Side-chain swaps in a nanobody against a DUF1795 protein

The target is a DUF1795 domain-containing protein from Planctomycetaceae.

Target sequence: MSKTYASAGIQFIYPEDWELTEERGRDELTVSVNDGGTAQWSITLLREQPDPRHVLDQAVQAFREEYDELDIDESTLDLADQPALAVDLDFACFELLNSAFLRAFSVPGRTVLVLYQMTDHELEFLEPIFEAINSSLKIESAGD

Starting nanobody, numbered sequentially rather than by an antibody scheme: EVQLVESGGGLVQAGGSLRLSCVASGIDIDDYALAWYRQPPGNERDWVATIYEDTIKYADSVKGRFTVSRDNAKNTLYLQMNSLEPEDTATYYCWDFDYNIWGQGTLVTVSS

Folding the sequences together gives this model.
């Protein structure tokens, strides 16, 4: 069965067996769901409304500092009915190939960063789940 | 046991229409997130559309041409495909979010 997170002006579904965590700071909220292993999906809401490009660049730089071999692919796509800047990353961690997917965009009052990742072994199995979480994402006053 | 069975595929001329069906058993489609995917011959699987509650989302490549609907009495998800193009040729799959299961697929071939 799926569960629904609905708080802080966002809503999304996630698998019942995944763990949900919230981390609250002064100007940001991060909500994450994970499968208890290597797969994770998270959304970060930034009240200071930084430029989505800047948010993506900072996140990518953090990956560059952590991983020596980082393959980067940039694009644009729609998420939560908003145009989003997108970055797809491929990297090695502990001899395992991993993929990370970053999406950033602005809504009224907040800048949004969605980040999800999994190992390449999980990609075909988990990709539909992440796509469904993304498709279910609603942001209050999206399109206003 | 949870099971999804697609049907309705076949050969159609470009510009034509087909309606695919996905019959579910062991779950109520009304309560679950379901999706259509397709796999063109020799290519990776592509997302087509997702339905959850009253929300339906479509891939850009099919918007305006494809329509998802469901019949709760028949426990069936539908994909109405109009204005078909040869690039729509693929095996179409129904997928369930909660169980992460696939149907066996139904082949659609669009000829020029």
């Amino acid at each position: 069965m799926s569960k629904t997170y609905a708080s802080a002006g966002i809503q999304f579904i996630y698998p019942e067996d995944w763990e949900l965590t919230e981390e609250r700071g002064r100007d940001e909220l991060t909500v994450s769901v994970n499968d208890g292993g290597t797969a994770q999906w998270s959304i970060t809401l930034l009240r200071e409304q930084p430029d989505p490009r800047h948010v993506l660049d900072q996140a990518v730089q953090a990956f560059r500092e952590e991983y020596d071999e980082l393959d980067i692919d940039e694009s644009t796509l729609d998420l939560a009915d908003q145009p989003a800047l997108a970055v797809d990353l491929d990297f090695a961690c502990f001899e395992l190939l991993n993929s990370a997917f970053l999406r950033a965009f602005s809504v009224p009052g907040r800048t949004v960063l969605v980040l999800y990742q999994m190992t390449d072994h999980e990609l075909e199995f988990l990709e539909p789940i992440f796509e469904a979480i993304n498709s279910s994402l609603k942001i209050e006053s999206a399109g206003d | 046991e949870v099971q999804l069975v697609e049907s309705g595929g076949g050969l159609v001329q470009a510009g034509g229409s087909l309606r695919l069906s996905c019959v579910a058993s062991g779950i109520d489609i009304d309560d679950y997130a379901l999706a259509w995917y397709r796999q063109p011959p020799g290519n990776e699987r592509d997302w087509v559309a997702t339905i959850y509650e009253d929300t339906i989302k479509y891939a850009d490549s099919v918007k305006g041409r494809f329509t998802v609907s469901r019949d709760n009495a028949k426990n069936t998800l539908y994909l109405q495909m109009n204005s078909l193009e040869p690039e729509d040729t693929a095996t179409y799959y129904c997928w369930d979010f909660d169980y992460n299961i696939w149907g066996q697929g139904t082949l659609v071939t669009v000829s020029s």

All structures and effects on binding here are computed predictions, plausible perhaps, but never measured.

Should a design with the binder swaps Thr50→Ser and Tyr52→Asn, both in CDR2, be considered a downgrade from the starting sequence?

Result: Yes, a large predicted downgrade. Originally Thr50 rests against target Ser135, while Tyr52 lies on target Ile13 and hydrogen-bonds to Thr4. The variant cannot be placed reliably, so its contacts are unknown, and this design alone cannot divide the blame. The start remains the parent sequence, the best so far, on which new swaps are made.

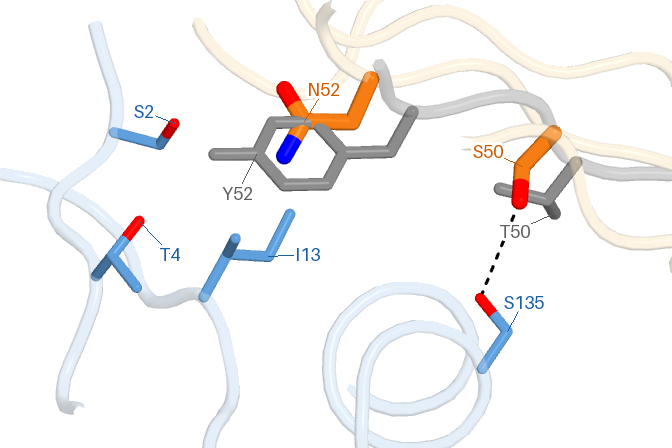
Thr50→Ser and Tyr52→Asn, with old side chains gray, new ones orange, and target Ser2, Thr4, Ile13 and Ser135 blue. Each close-up shows one of several predicted models, with close polar atoms joined by dashes; the discussion ignores those that don't recur across predictions.

Is binding diminished in the design with Thr55→Ser and Lys57→Asn in CDR2?

Result: Yes, predicted binding is diminished. In the parent sequence, Thr55 hydrogen-bonds to target Lys138, and Lys57 pairs with target Asp81 and bonds to the Ser135 backbone. The new arrangement is uncertain. A short, neutral asparagine cannot keep the salt bridge, though either swap could be responsible.

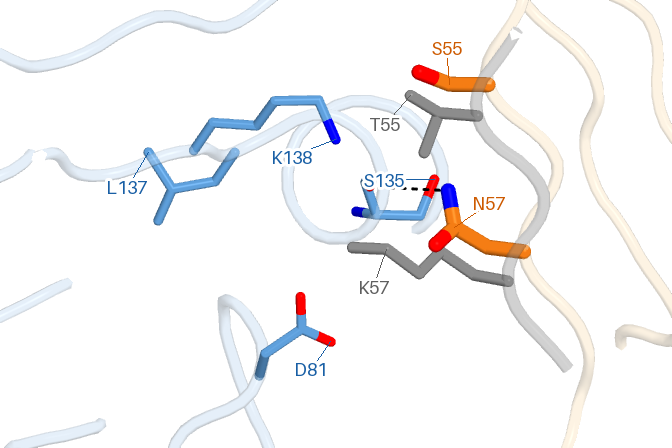
Thr55→Ser and Lys57→Asn beside target Asp81, Ser135 and Lys138.

Does Thr55→Ala weaken or strengthen binding?

Result: It weakens predicted binding. No dependable structure emerges, but alanine lacks the hydroxyl that reached target Lys138, which suggests that this position benefits from a hydrogen-bonding side chain.

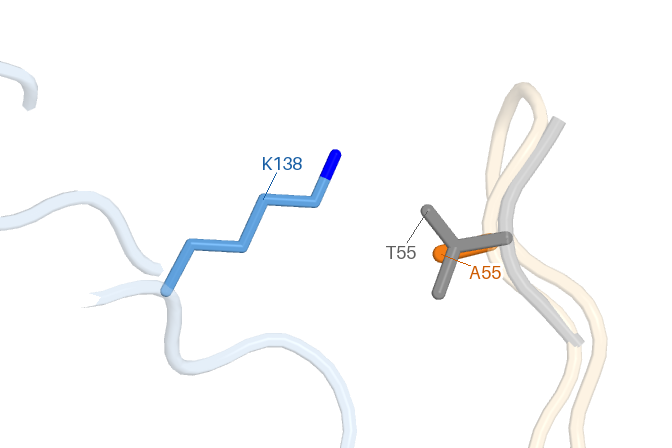
Thr55→Ala laid onto the parent's pose, near target Lys138.

How does Phe97→Tyr, in CDR3, look for binding?

Result: Very poor; predicted binding deteriorates sharply. Phe97 nestles among target Ser2, Ile13, Tyr14, Pro15, Ile129, Ala132 and Ile133, a largely nonpolar pocket between strand and helix. Tyrosine's placement is unresolved, but its added hydroxyl probably crowds the pocket or is buried without a partner.

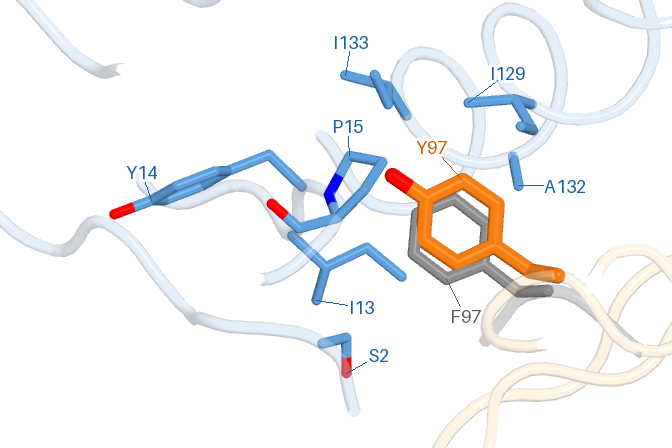
Phe97→Tyr laid onto the parent's pose, among target Ile13, Pro15, Ile129 and Ala132.

Is Tyr52→Asn on its own a downgrade from the parent sequence?

Result: Yes, a predicted downgrade. The variant's contacts are uncertain, but the likely cost is the ring that covered target Ile13. The drop is smaller than when Thr50→Ser came with it, hinting that serine did harm too.

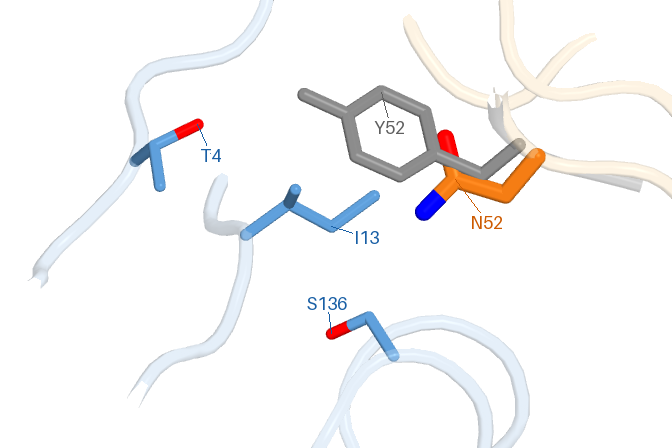
Tyr52→Asn with target Thr4, Ile13 and Ser136.

Is binding diminished in the Thr55→Arg design?

Result: No; it is predicted to be enhanced. Threonine's hydrogen bond to target Lys138 gives way to an arginine that lies along that lysine and bonds to the target backbone at Ser136, presumably thanks to its longer reach. Elsewhere, binder Trp47 meets target Glu131, and binder Asp98 gains a backbone bond to target Met1 while losing its packing against Ser2. Binder Tyr37 and Asn100 lose hydrogen bonds, so the effect may not be purely local. Arg55 joins the parent sequence.

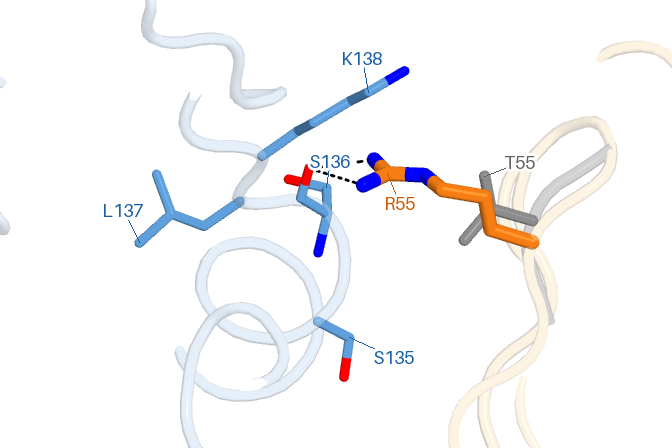
Thr55→Arg alongside target Ser135, Ser136, Leu137 and Lys138.

Does Asp30→Gly, in CDR1, weaken or strengthen binding?

Result: Neither; computed binding is about steady. Neither residue makes lasting contact with the target, which probably explains the indifference. The parent sequence keeps Asp30.

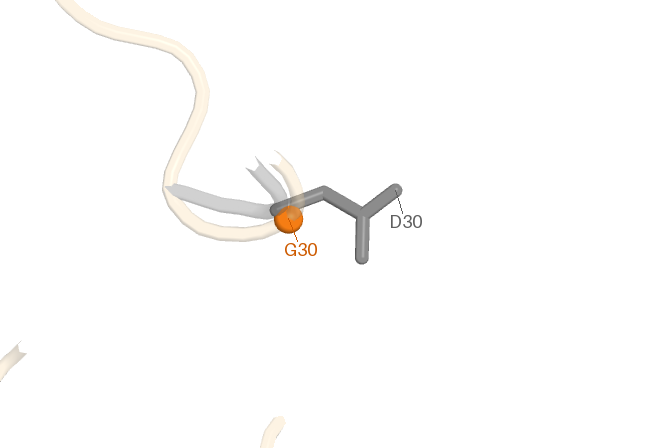
Asp30→Gly, with no target residue near enough to draw.

How does Thr50→Ile look for binding?

Result: Very poor, with a steep predicted decline. Threonine sits against target Ser135, and the isoleucine design has no trustworthy docked arrangement. A bulkier, wholly nonpolar group may fit badly beside that small polar residue.

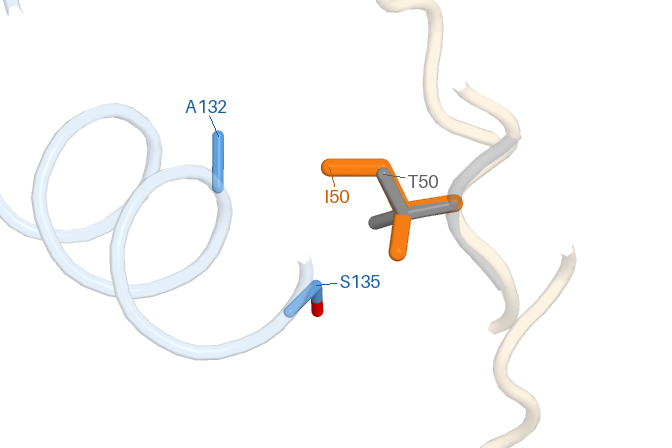
Thr50→Ile laid onto the parent's pose, by target Ala132 and Ser135.

Should Ala33→Leu, in CDR1, count as a downgrade?

Result: No, a predicted upgrade. Alanine only grazes target Ile13, whereas leucine settles against both Ile13 and Ala132. It appears to extend the nonpolar cluster around binder Phe97, although binder Asn100 slips away from target Ile129. Leu33 is carried forward.

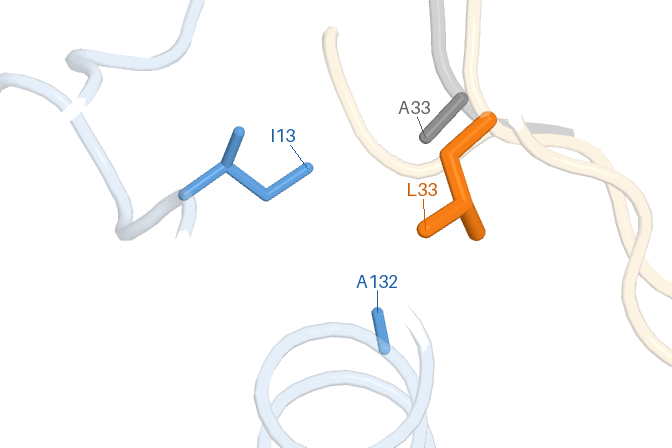
Ala33→Leu with target Ile13 and Ala132.

Is binding diminished by Asp98→Met in CDR3?

Result: Yes, greatly diminished in the prediction. Asp98 holds the target's N-terminus, lying against Met1, pairing backbones with it, and hydrogen-bonding to the backbone and side chain of Ser2. Methionine's position is unclear, but it lacks the carboxylate that probably secures Ser2.

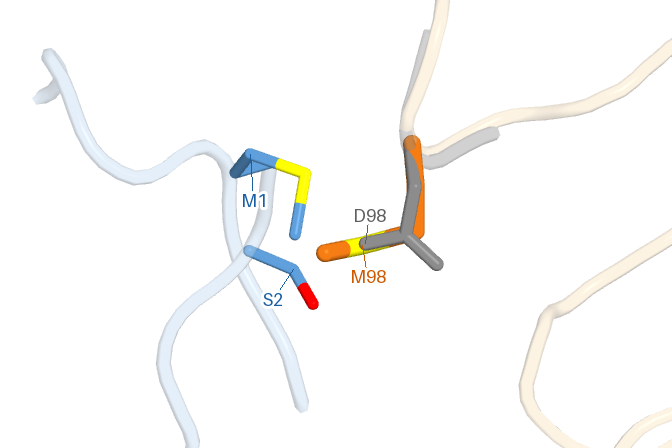
Asp98→Met laid onto the parent's pose, at target Met1 and Ser2.

Does Asp98→Ile weaken or strengthen binding?

Result: It weakens modelled binding severely. The new contacts cannot be trusted, but isoleucine's side chain cannot accept hydrogen bonds from target Ser2. With flexible and branched replacements both faring badly, lost polarity seems a likelier cause than shape.

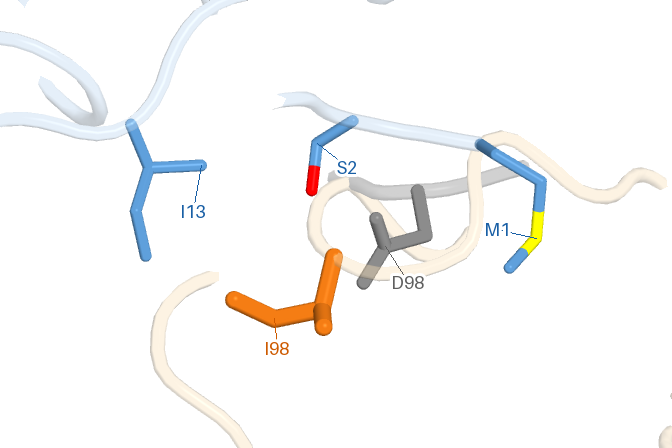
Asp98→Ile with target Met1, Ser2 and Ile13.

How does Phe97→Val look for binding?

Result: Very poor; expected binding falls a long way. The complex is left ill-defined, and valine is presumably too short to fill the pocket lined by target Ile13, Pro15 and Ile129. Together with the tyrosine result, this suggests a close fit to phenylalanine.

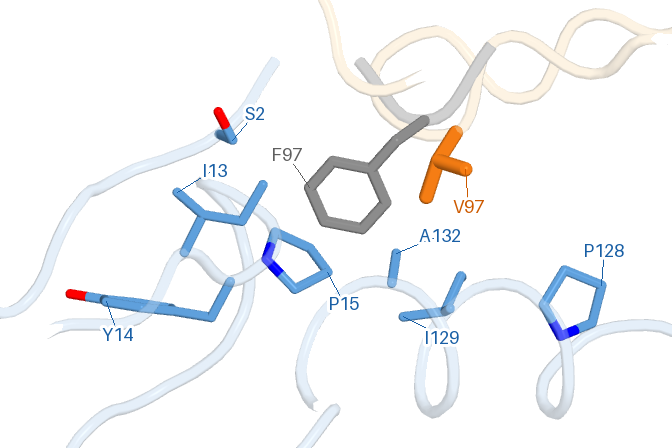
Phe97→Val laid onto the parent's pose, among target Ile13, Pro15, Ile129 and Ala132.

Is the Leu33→Gly design a downgrade from the parent sequence?

Result: Yes, a major predicted downgrade, with no settled binding geometry. Glycine has no side chain to cover target Ile13 and Ala132, and may also loosen CDR1. The order of leucine over alanine over glycine would fit a need for nonpolar bulk.

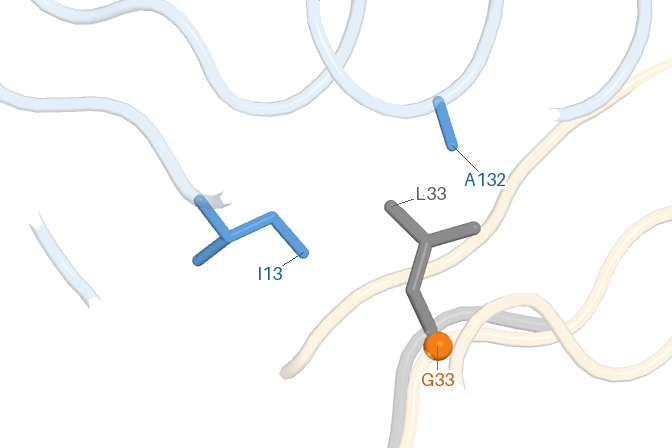
Leu33→Gly laid onto the parent's pose, by target Ile13 and Ala132.

Is binding diminished when Tyr32→Trp in CDR1 is combined with Arg55→Lys?

Result: Yes, predicted binding is much diminished. In the parent sequence Tyr32 only brushes target Met1, while Arg55, despite the like charge of target Lys138 nearby, bonds to the target backbone at Ser135, Ser136 and Leu137. Lysine keeps the charge but lacks arginine's broad hydrogen-bonding head. That may matter, but the variant's structure is uncertain and the bulky tryptophan could equally be at fault.

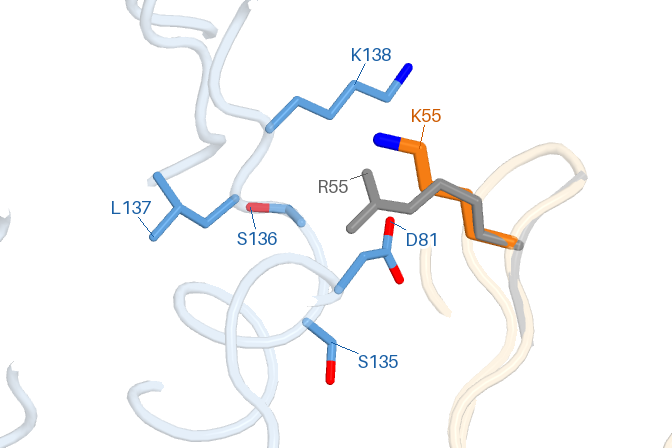
Arg55→Lys laid onto the parent's pose, near target Asp81 and Ser135 through Lys138.

Does Lys57→Arg weaken or strengthen binding?

Result: It strengthens predicted binding. Lysine pairs with target Asp81 and leans on Ser135. Arginine forms its salt bridge with target Glu131 instead, stays against Ser135, and hydrogen-bonds to that serine and to the Asp78 backbone. Its guanidinium group seems able to bridge strand and helix. The close approach between binder Arg55 and the positive charge of target Lys138 also disappears. Arg57 enters the parent sequence.

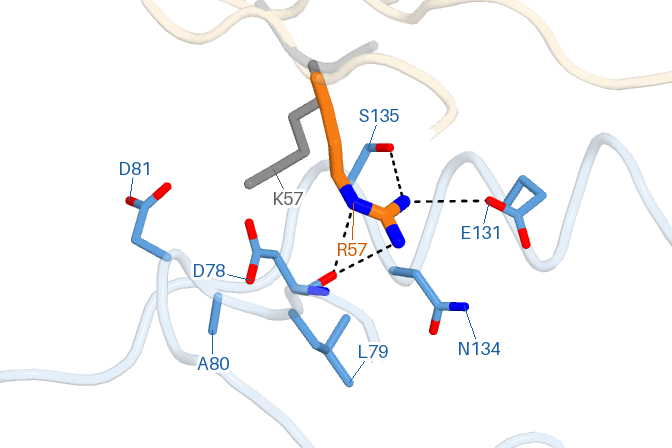
Lys57→Arg with target Asp78, Asp81, Glu131 and Ser135.

How do Tyr32→Arg and, in CDR3, Asn100→Arg look together?

Result: Promising: modelled binding improves. Asn100 merely skims target Phe125 and Ile129, whereas Arg100 rests on Ile129 and forms a salt bridge with target Asp17. Binder position 32 goes from a glancing contact with target Met1 to nothing persistent. The new charge pair is a plausible explanation, but neither swap is tested alone. Both are kept.

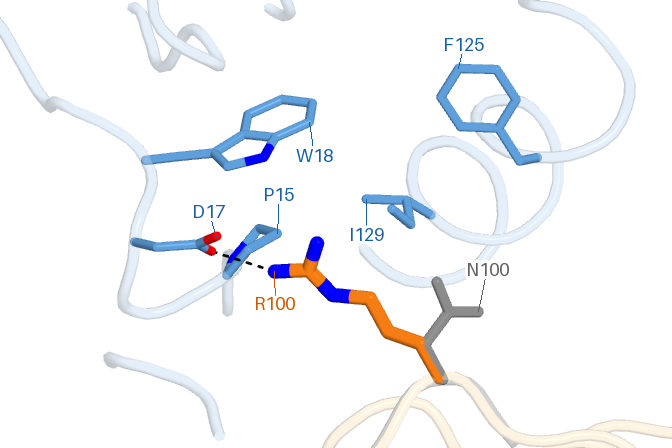
Asn100→Arg with target Asp17, Phe125 and Ile129.

Should Tyr52→Phe be considered a downgrade?

Result: No, it is predicted to be essentially a lateral move. Both rings lie on target Ile13 and Ser136, and in this parent sequence tyrosine no longer bonds to target Thr4, so its hydroxyl seems dispensable. Binder Arg55 gains a bond to the target's Ser135 backbone without evident benefit. Tyr52 stays.

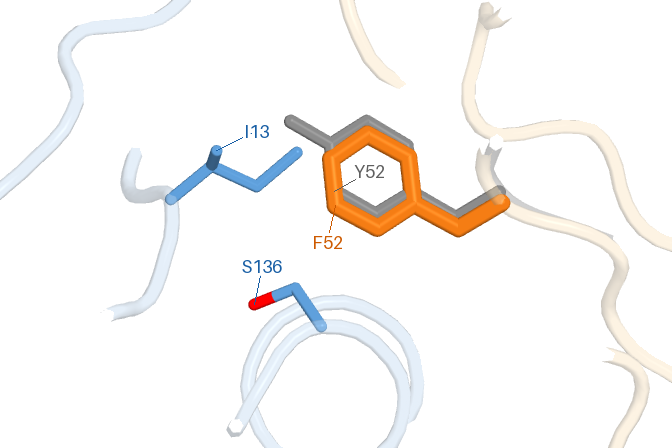
Tyr52→Phe against target Ile13 and Ser136.

Is binding diminished by Asp98→Met in the current parent sequence?

Result: Yes, predicted binding is diminished, though less steeply than before. Methionine keeps the backbone bond and packing with target Met1 but loses the hydrogen bonds to Ser2, supporting the idea that those bonds are what aspartate contributes. Asp98 stays.

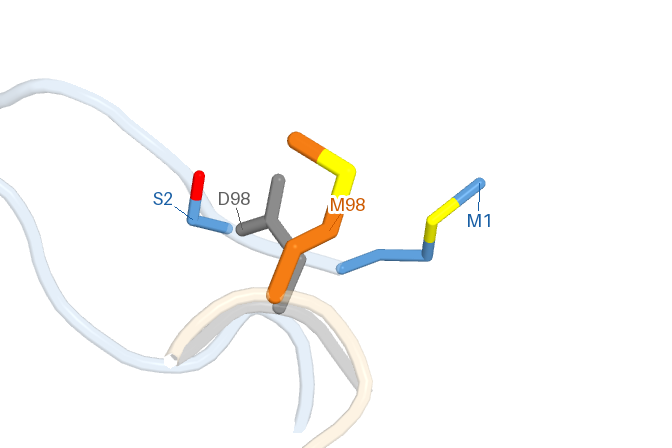
Asp98→Met beside target Met1 and Ser2.

The best design overall carries Tyr32→Arg, Ala33→Leu, Thr55→Arg, Lys57→Arg and Asn100→Arg. Its interface is modelled with confidence, and it is predicted to bind far better than the start.

Final sequence: EVQLVESGGGLVQAGGSLRLSCVASGIDIDDRLLAWYRQPPGNERDWVATIYEDRIRYADSVKGRFTVSRDNAKNTLYLQMNSLEPEDTATYYCWDFDYRIWGQGTLVTVSS

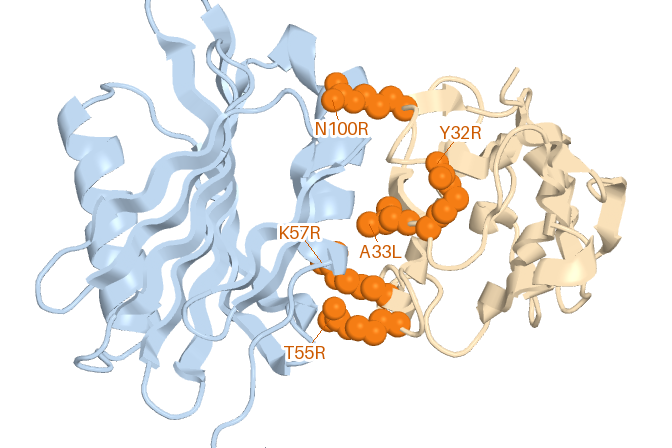
The whole final complex, with the target pale blue, the binder pale orange and side chains that differ from the start as orange spheres.

The predictions favor a binder that covers the target's nonpolar patch around Ile13, Pro15, Ile129 and Ala132 snugly. That means phenylalanine at binder position 97, leucine at 33 and an aromatic ring at 52, with threonine at 50 against target Ser135. Binder Tyr37, Trp47, Trp95 and Trp102 also line the target helix, though they are never varied.

Around this core, the predictions favor aspartate at binder position 98 for the target's N-terminus, and arginines at 55 and 57 for exposed target backbone and for Asp81 and Glu131, their respective partners in the final design. Arginine at 100, reaching target Asp17, is favored at least in company with binder Arg32. The changes to avoid are shrinking the side chains at 33 or 97, removing the ring at 52, adding a hydroxyl at 97, placing isoleucine at 50 or alanine at 55, and making 98 nonpolar.